The binder covers a patch of helix and loop on a DUF416 family protein from Mucilaginibacter, a surface where hydrophobic side chains lie among amides and acidic groups. The binder is an antibody Fv, numbered sequentially along each chain. Its residues are marked VH or VL, and all others belong to the target. The structures and binding effects here are computed predictions, not experimental results.

Target: MIHEEFYKKLAKQLSALPAYRTVEFGLYVCRKLYPDYVFFSVCNQWGDPNLLQEAIDYCDANKHLKGIKNFNTKRLIDVIDMITPDTEDFGDGGVSYALNACTAVLDLLAYLIDGDISHAINISTYVTDTIYFQLQEADSTLTDLQLFNHPKIIEEQEYHLQITKPDNSLYSKIIQRIKGG

Starting design: VH: DVQLQESGPSLVKPSQTLSLTCSVTGDSVTARHRSWIRKFPGNRLEYMGYVLPSGGVGYNPSLKSRISITRDTSKNQYYLDLNSVTTEDTATYYCANLNKGYWGQGTLVTVSA VL: DIVLTQSPATLSVTPGNSVSLSCRASQSISNSLHWYQQKSHESPRLLIKFANKLESGIPSRFSGSGSGTDFTLSINSVETEDFGMYFCQQSRSMPLTFGGGTKLEIK

Structure prediction before any mutation:
């Protein structure tokens, strides 16, 4: 699946989902990238992985977008901004991965405020960017075309499409009842 | 100005627990990663472990279950406990934040009978 | 653990001359290497972060270079205040490790 076609399909699927399913997609990415932040933080003696984890937990607790006070979410955005590394302050190793981990959480927090699926599209990009950087580090001779079509990137993108498919749970419940429950 | 100051006993007997305090002034103890480093006779430096702003800890595997790093936010202090010491633990102990390059003056702890 | 090997162990120099101190890592650490100075009875002083980024307040006669496994601290026109111990430290992998040091002394 070509790069542009993937994002068009992902946007279509996300637009058809209830909000909590979009947040669950964002949580998958945030949790996948979280170890990169821990590694960066402890090695560089900077930032705070527990604050990033608390923000992830906040998103999970509020995934139904009900009873959320935007003031609290905006305060947490400010907290996460303070622990997000500026790439100019650090060397090449690890900072880009840590930045992707932080920006995924920041976009998910923003989604809790405005419900804009563009945040979830951005979140999908952060994990594929992380894989892209890892592939470049392993083999600097790879072209952009080889990277965008790399099996590891395609596998991750196909998984994004898999976990954002609409749920036909009513049909599944009917089938289970017919089989005797 | 940020200052770090180690305090504790200068002499500890083998098999006892070495306990040190780092007092932080000019900064909150929860504002940054806090570390302990030691320098052996012969100028070998060893990173011992850290406590995160939120209280999580990590330790050098070479120290395994002998080490504990804790803190008290109300006193603006953090602590090192090293259990079951031997003469090989004789060193100058530093509290530090390596990201900012802030180190205490260091305190020499001698382990002998 | 990543081993950092510093050479030479001792470097004797006449003030005004330039020197280079070596740090070699047992595996690639990209540019995650930092340089410290420690004078007698003082705490370590951070000079350079990430191989070549000079810390604020450090004289411009200090510079760093290298990436991967081979790193160099250079002092252009050594001054009497520069004598002491120099350590490298890596931040690529836990546990954080230090080199064995180079003693810079007057010739």
């Amino acid at each position: 699946m070509i790069h542009e076609e993937f994002y068009k399909k992902l946007a279509k699927q996300l637009s058809a989902l209830p909000a909590y399913r979009t947040v669950e997609f964002g949580l998958y990415v945030c949790r996948k990238l979280y170890p990169d932040y821990v590694f960066f933080s402890v090695c560089n003696q900077w930032g705070d992985p527990n604050l990033l984890q608390e923000a992830i937990d906040y998103c999970d607790a509020n995934k139904h977008l009900k009873g959320i006070k935007n003031f609290n979410t905006k305060r947490l955005i400010d907290v996460i901004d303070m622990i997000t590394p500026d790439t100019e302050d650090f060397g090449d190793g690890g900072v880009s991965y840590a930045l992707n981990a932080c920006t995924a959480v920041l976009d998910l927090l923003a989604y809790l405020i405005d419900g804009d699926i563009s945040h979830a599209i951005n979140i999908s990009t952060y994990v594929t960017d992380t894989i892209y950087f890892q592939l470049q580090e392993a083999d600097s001779t790879l072209t952009d075309l080889q990277l965008f079509n790399h099996p590891k990137i395609i596998e991750e993108q196909e998984y994004h499409l898999q976990i954002t498919k609409p749920d036909n749970s009513l049909y599944s419940k009917i089938i289970q009842r017919i089989k005797g429950g | 100005d940020v200052q770090l100051q180690e305090s504790g006993p200068s002499l500890v007997k083998p098999s006892q627990t070495l306990s040190l305090t780092c007092s932080v002034t000019g900064d909150s103890v929860t504002a940054r990663h806090r570390s302990w480093i030691r320098k052996f006779p012969g100028n070998r430096l060893e990173y011992m472990g850290y406590v995160l702003p939120s209280g999580g800890v990590g330790y050098n595997p070479s120290l395994k279950s002998r080490i504990s790093i804790t803190r008290d936010t109300s006193k603006n202090q953090y602590y090192l406990d090293l259990n079951s010491v031997t003469t090989e633990d004789t060193a100058t102990y530093y509290c530090a934040n390596l990201n900012k390059g802030y180190w205490g003056q260091g305190t020499l702890v001698t382990v002998s009978a | 653990d990543i081993v950092l090997t510093q050479s030479p162990a001792t470097l004797s120099v006449t003030p005004g001359n330039s020197v280079s101190l070596s740090c070699r890592a047992s595996q690639s650490i990209s540019n995650s290497l930092h340089w410290y100075q420690q004078k007698s009875h003082e705490s370590p002083r951070l000079l350079i972060k990430f191989a070549n980024k000079l810390e604020s307040g450090i004289p411009s006669r200090f510079s760093g270079s290298g990436s991967g496994t081979d790193f160099t601290l250079s002092i252009n026109s050594v001054e009497t205040e520069d004598f002491g111990m120099y350590f490298c430290q890596q931040s690529r992998s836990m546990p954080l490790t230090f080199g064995g040091g180079t003693k810079l002394e007057i010739k």

In the starting model, target Gln45 hydrogen bonds to VH Ser35 and VH Tyr47, CDR-H2 lies along Asp48 to Asn50, and VL reaches the loop from Phe90 to Asp92. This is the initial working design, and each mutant is compared with the working design it is made from.

VL Leu96 to Met makes the modelled interaction much weaker. The leucine, in CDR-L3, rests against Cys43 and Gln45, whereas the mutant cannot be placed reliably. Both side chains are hydrophobic, so leucine's compact, branched shape probably matters.

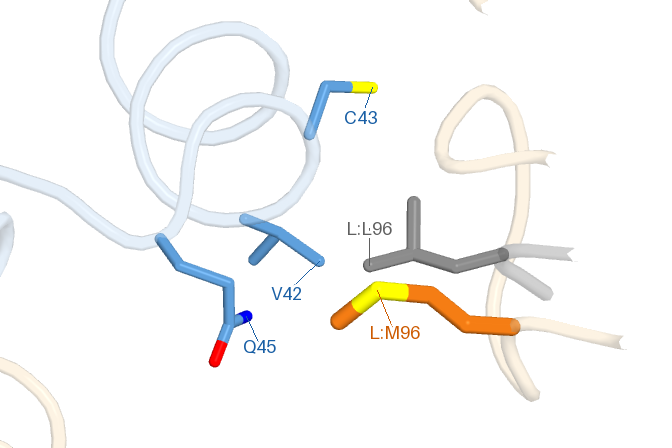
VL Leu96 to Met beside Val42, Cys43 and Gln45, with the old side chain gray, the new one orange and target residues blue. Here and below, any dashes link polar atoms that lie close in one sampled model; the text follows the consensus of the predictions, so the two can differ.

With VL Ser91 to Leu, the modelled interaction gets weaker. This CDR-L3 serine only grazes Cys43 and Asn44, and the mutant has no dependable binding geometry. There may be little room here for a larger group.

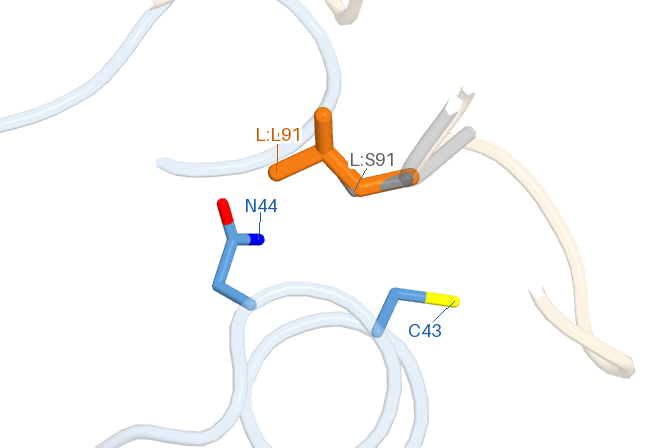
VL Ser91 to Leu, near target Cys43 and Asn44.

Combining VH His33 to Leu, VH Asn99 to Gln and VL Asn31 to Gln strengthens the modelled interaction, and this mutant becomes the working design. In CDR-H1, VH Leu33 keeps contact with Gln45 but gives up the histidine's hydrogen bonds to Ser41 and Gly47 and its packing against Trp46 and Gly47. In CDR-H3, VH Gln99 still lies against Gln45 and Trp46, without the bond to the Asn44 backbone. In CDR-L1, VL Gln31 loses the bond to the Asp92 backbone and only brushes Gly91.

Elsewhere, VL Ser32 gains a hydrogen bond to Asp92, VL Phe50 reaches the same residue, and VH Leu52 meets Asp48. These gains may offset the losses, but no single mutation can take the credit.

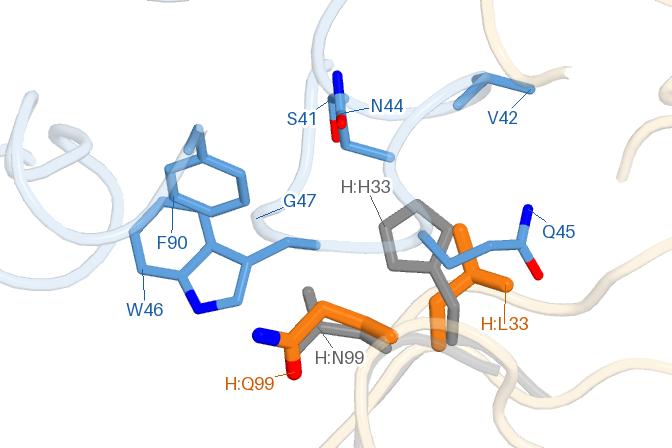
VH His33 to Leu and VH Asn99 to Gln, with target Ser41, Asn44, Gln45, Trp46 and Gly47.

VH Gly56 to Ser weakens the predicted interaction sharply. The CDR-H2 glycine makes only glancing contact with Asn50, and the mutant's placement is uncertain. Contacts do not explain the loss, though the loop may need glycine's small size or backbone freedom.

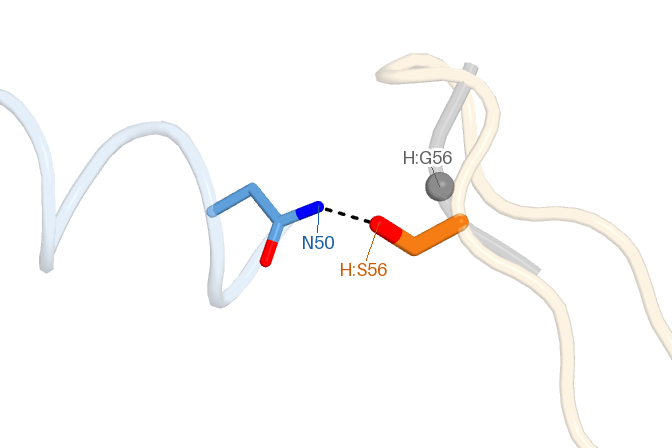
VH Gly56 to Ser, beside target Asn50.

Changing VH Ser54 to Val leaves the modelled interaction far weaker. This CDR-H2 serine hydrogen bonds to Asp48 and Asn50 and touches Leu51. No reliable complex emerges with valine, which plausibly suffers from having no hydroxyl to offer the carboxylate.

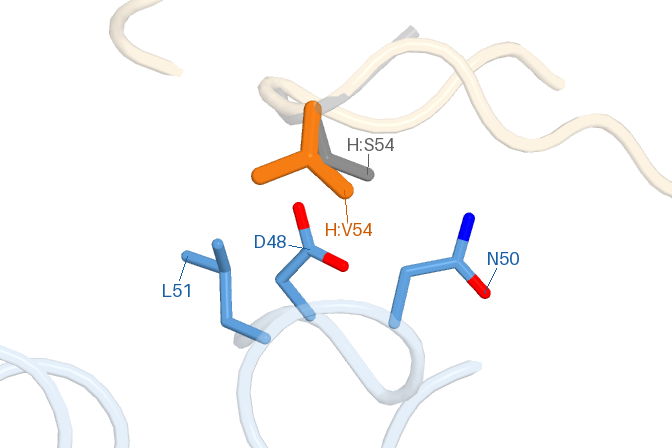
VH Ser54 to Val, laid onto the earlier design's pose, with target Asp48, Asn50 and Leu51.

A mutant carrying VH Leu33 to Phe, VH Ser54 to Arg and VL Phe50 to Ile has a much weaker modelled interaction. It alters the partners of Gln45, of Asp48 and, through CDR-L2, of the Phe90 to Asp92 loop all at once. Its new contacts cannot be trusted, and the effects cannot be separated.

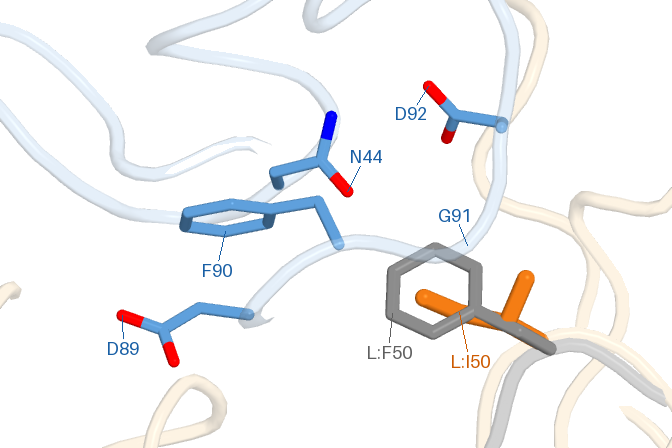
VL Phe50 to Ile, overlaid on the earlier design's pose, near target Phe90, Gly91 and Asp92.

VH Pro53 to Tyr greatly weakens the predicted interaction. The proline sits against Asp48, while the tyrosine mutant finds no convincing fit. Proline's rigid ring may hold CDR-H2 in shape for the neighbouring serine's hydrogen bonds.

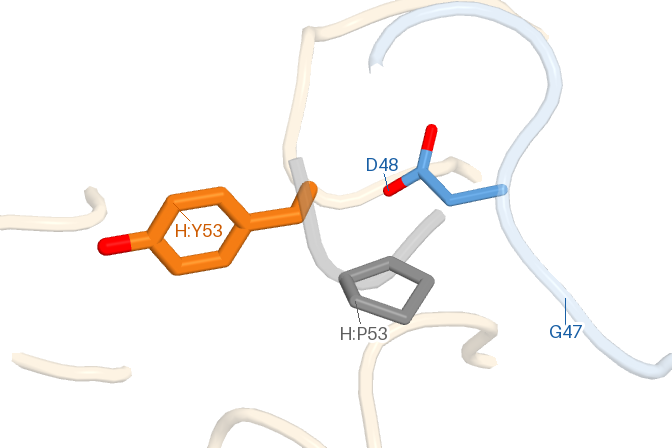
VH Pro53 to Tyr, with target Gly47 and Asp48.

When VH Ser35 to Thr, VH Gly56 to Leu and VL Ser91 to Glu come together, the modelled interaction gets much weaker. VH Ser35 bonds to Gln45, while the other replaced residues only skim the target, VL Ser91 now also at Asp92. The mutant's geometry is unresolved, so crowding and charge repulsion are both just possibilities.

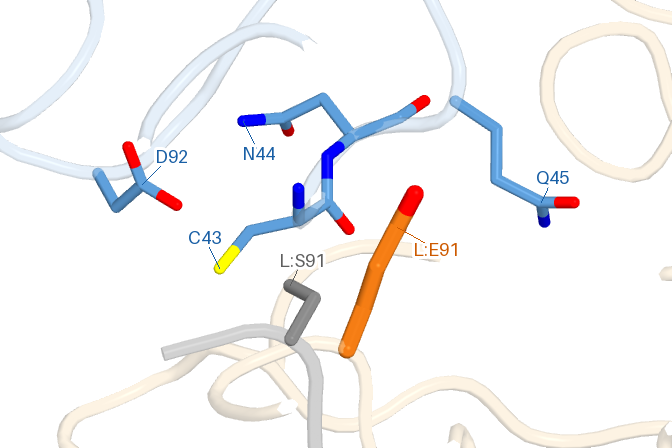
VL Ser91 to Glu, among target Cys43, Asn44, Gln45 and Asp92.

VH Ser35 to Tyr gives a far weaker modelled interaction. The serine's short side chain reaches Gln45 from CDR-H1, and the mutant has no trustworthy placement. Tyrosine keeps a hydroxyl, but on a ring that probably overshoots the glutamine and crowds it.

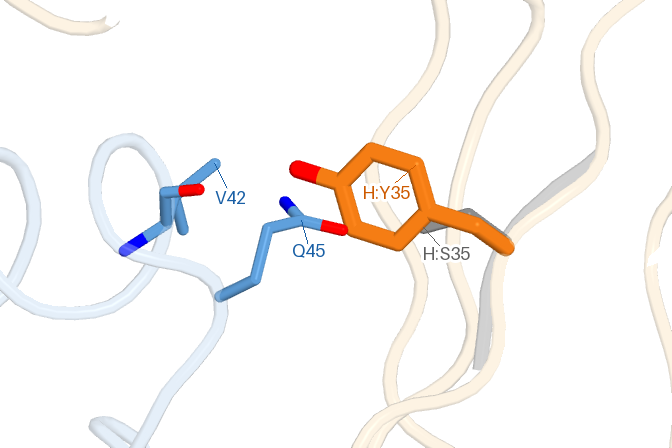
VH Ser35 to Tyr, placed on the earlier design's pose, beside target Val42 and Gln45.

With VH Leu33 to Phe, the modelled interaction gets stronger, and the mutation joins the working design. Leucine meets only Gln45, whereas phenylalanine also covers Val42 and Trp46. The broad ring seems to suit this partly hydrophobic surface enough to outweigh lost hydrogen bonds, from VH Ser54 to Asn50 and from VL Ser32 to Asp92. The earlier combination containing it therefore probably suffered from its other mutations.

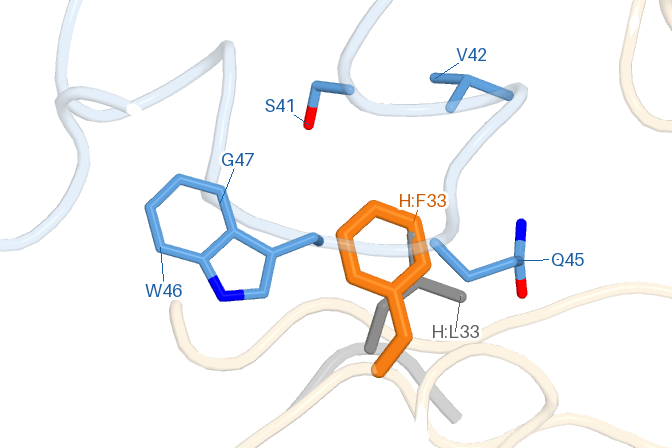
VH Leu33 to Phe, with target Ser41, Val42, Gln45, Trp46 and Gly47.

Together, VH Gln99 to Trp, VL Ser91 to Phe and VL Arg92 to Val weaken the modelled interaction severely. The tryptophan keeps Trp46 but trades Gln45 for Phe90. In CDR-L3, the phenylalanine meets Asn44, the valine grazes Phe39 and Cys43 as arginine did, and VL Leu96 loses Cys43. The new aromatic contacts apparently fail to repay the disturbance around Gln45.

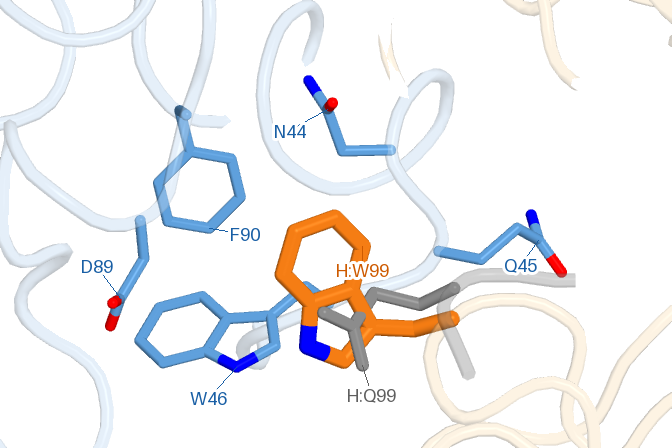
VH Gln99 to Trp, near target Asn44, Gln45, Trp46 and Phe90.

VL Ser32 to Glu makes the predicted interaction weaker. The CDR-L1 serine now hardly reaches Asp92, while glutamate bonds to the Gly93 backbone. Bringing a negative charge near Asp92 may cost more than that bond returns.

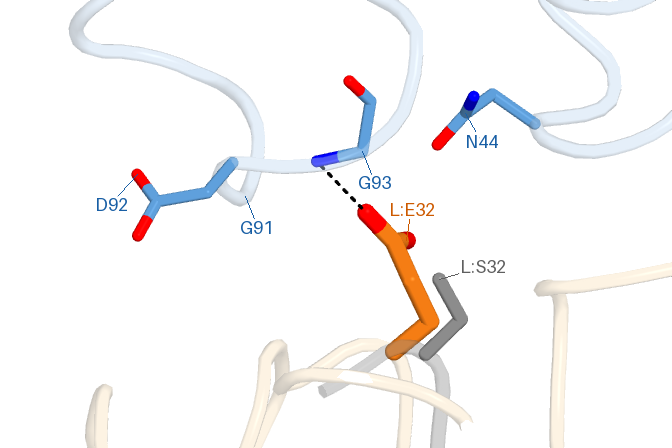
VL Ser32 to Glu, with target Asn44, Gly91, Asp92 and Gly93.

For VH Leu52 to Phe with VL Arg92 to Leu and VL Leu96 to Tyr, the modelled interaction is much weaker. The phenylalanine adds Gly47 to the existing Asp48 and Pro49 contacts, the new leucine settles against Phe39, and the tyrosine exchanges Cys43 packing for a bond to the Val42 backbone. However, the binder shifts, and VH Ser35 and VH Tyr47 lose their hydrogen bonds to Gln45, which likely outweighs the local gains.

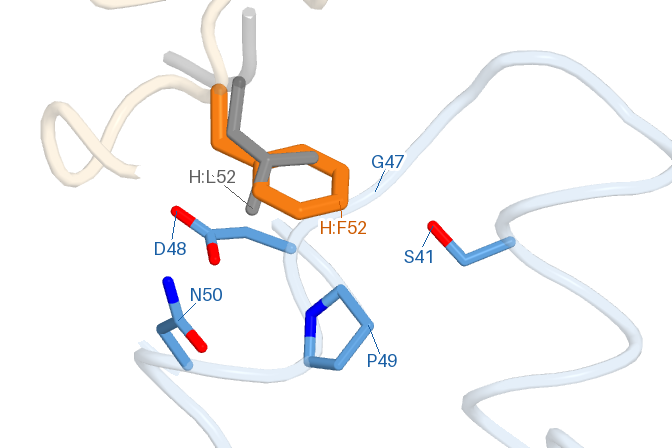
VH Leu52 to Phe, beside target Gly47, Asp48 and Pro49.

Mutating VL Gln31 to Glu substantially weakens the modelled interaction. Either side chain only brushes Gly91. Elsewhere, the hydrogen bonds to Asn50 and Asp92 return, but VH Gln99 loses Gln45. Since size hardly changes, repulsion from Asp89 and Asp92 is a reasonable suspect.

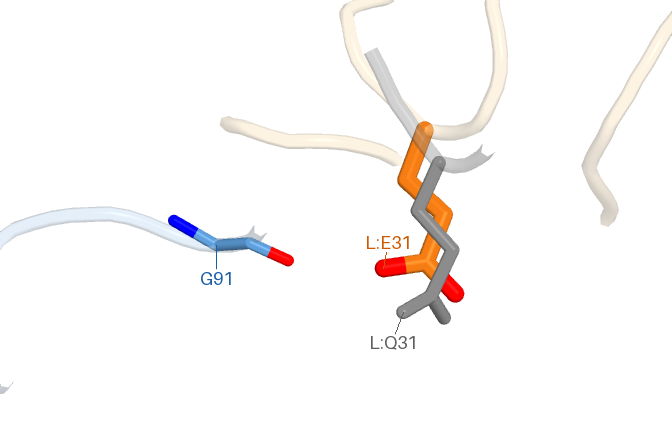
VL Gln31 to Glu, next to target Gly91.

VL Gln31 to Asn leaves the modelled interaction essentially unchanged, so the working design keeps glutamine. Asparagine, the starting residue, turns a faint touch on Gly91 into a hydrogen bond to its backbone, without evident benefit. Either neutral amide seems acceptable.

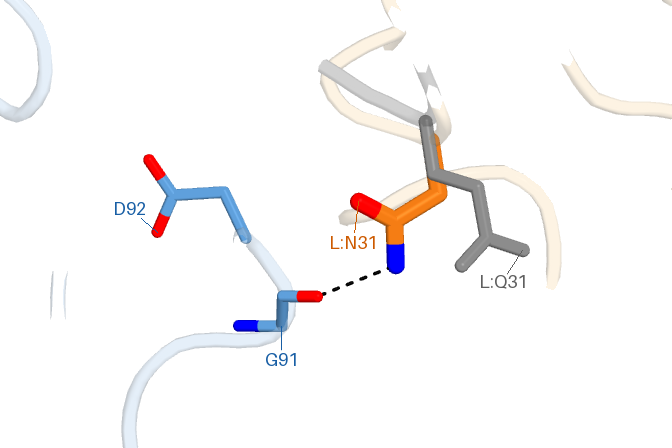
VL Gln31 to Asn, with target Gly91 and Asp92.

The best design overall carries VH His33 to Phe, VH Asn99 to Gln and VL Asn31 to Gln. Its modelled interaction is much stronger than the starting design's, and its interface is predicted with moderate confidence.

Final design: VH: DVQLQESGPSLVKPSQTLSLTCSVTGDSVTARFRSWIRKFPGNRLEYMGYVLPSGGVGYNPSLKSRISITRDTSKNQYYLDLNSVTTEDTATYYCANLQKGYWGQGTLVTVSA VL: DIVLTQSPATLSVTPGNSVSLSCRASQSISQSLHWYQQKSHESPRLLIKFANKLESGIPSRFSGSGSGTDFTLSINSVETEDFGMYFCQQSRSMPLTFGGGTKLEIK

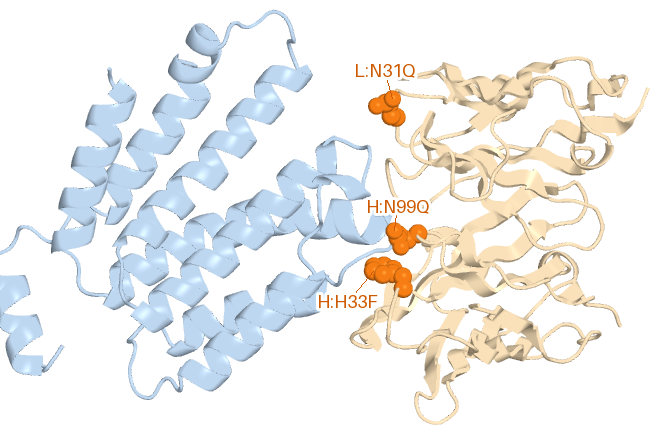
The whole final complex, with the target pale blue, the binder pale orange and side chains that differ from the start as orange spheres.

Against this target, the predictions favor a close fit around Gln45: hydrogen bonds from a small hydroxyl at VH Ser35 and from VH Tyr47, with packing from VH Gln99 and the branched VL Leu96. They prefer phenylalanine at VH position 33, spanning Val42, Gln45 and Trp46, while VH Tyr50 and VL Met94 also cover Val42. On the flanks, they favor keeping VH Ser54 bonded to Asp48, in a loop that retains VH Leu52, VH Pro53 and VH Gly56, and the VL Phe50 ring against Phe90 and Gly91.

They disfavor acidic side chains at VL positions 31 and 32, extra bulk at VH Ser35, VH Gly56 or VL Ser91, and new peripheral contacts that come at the expense of those to Gln45.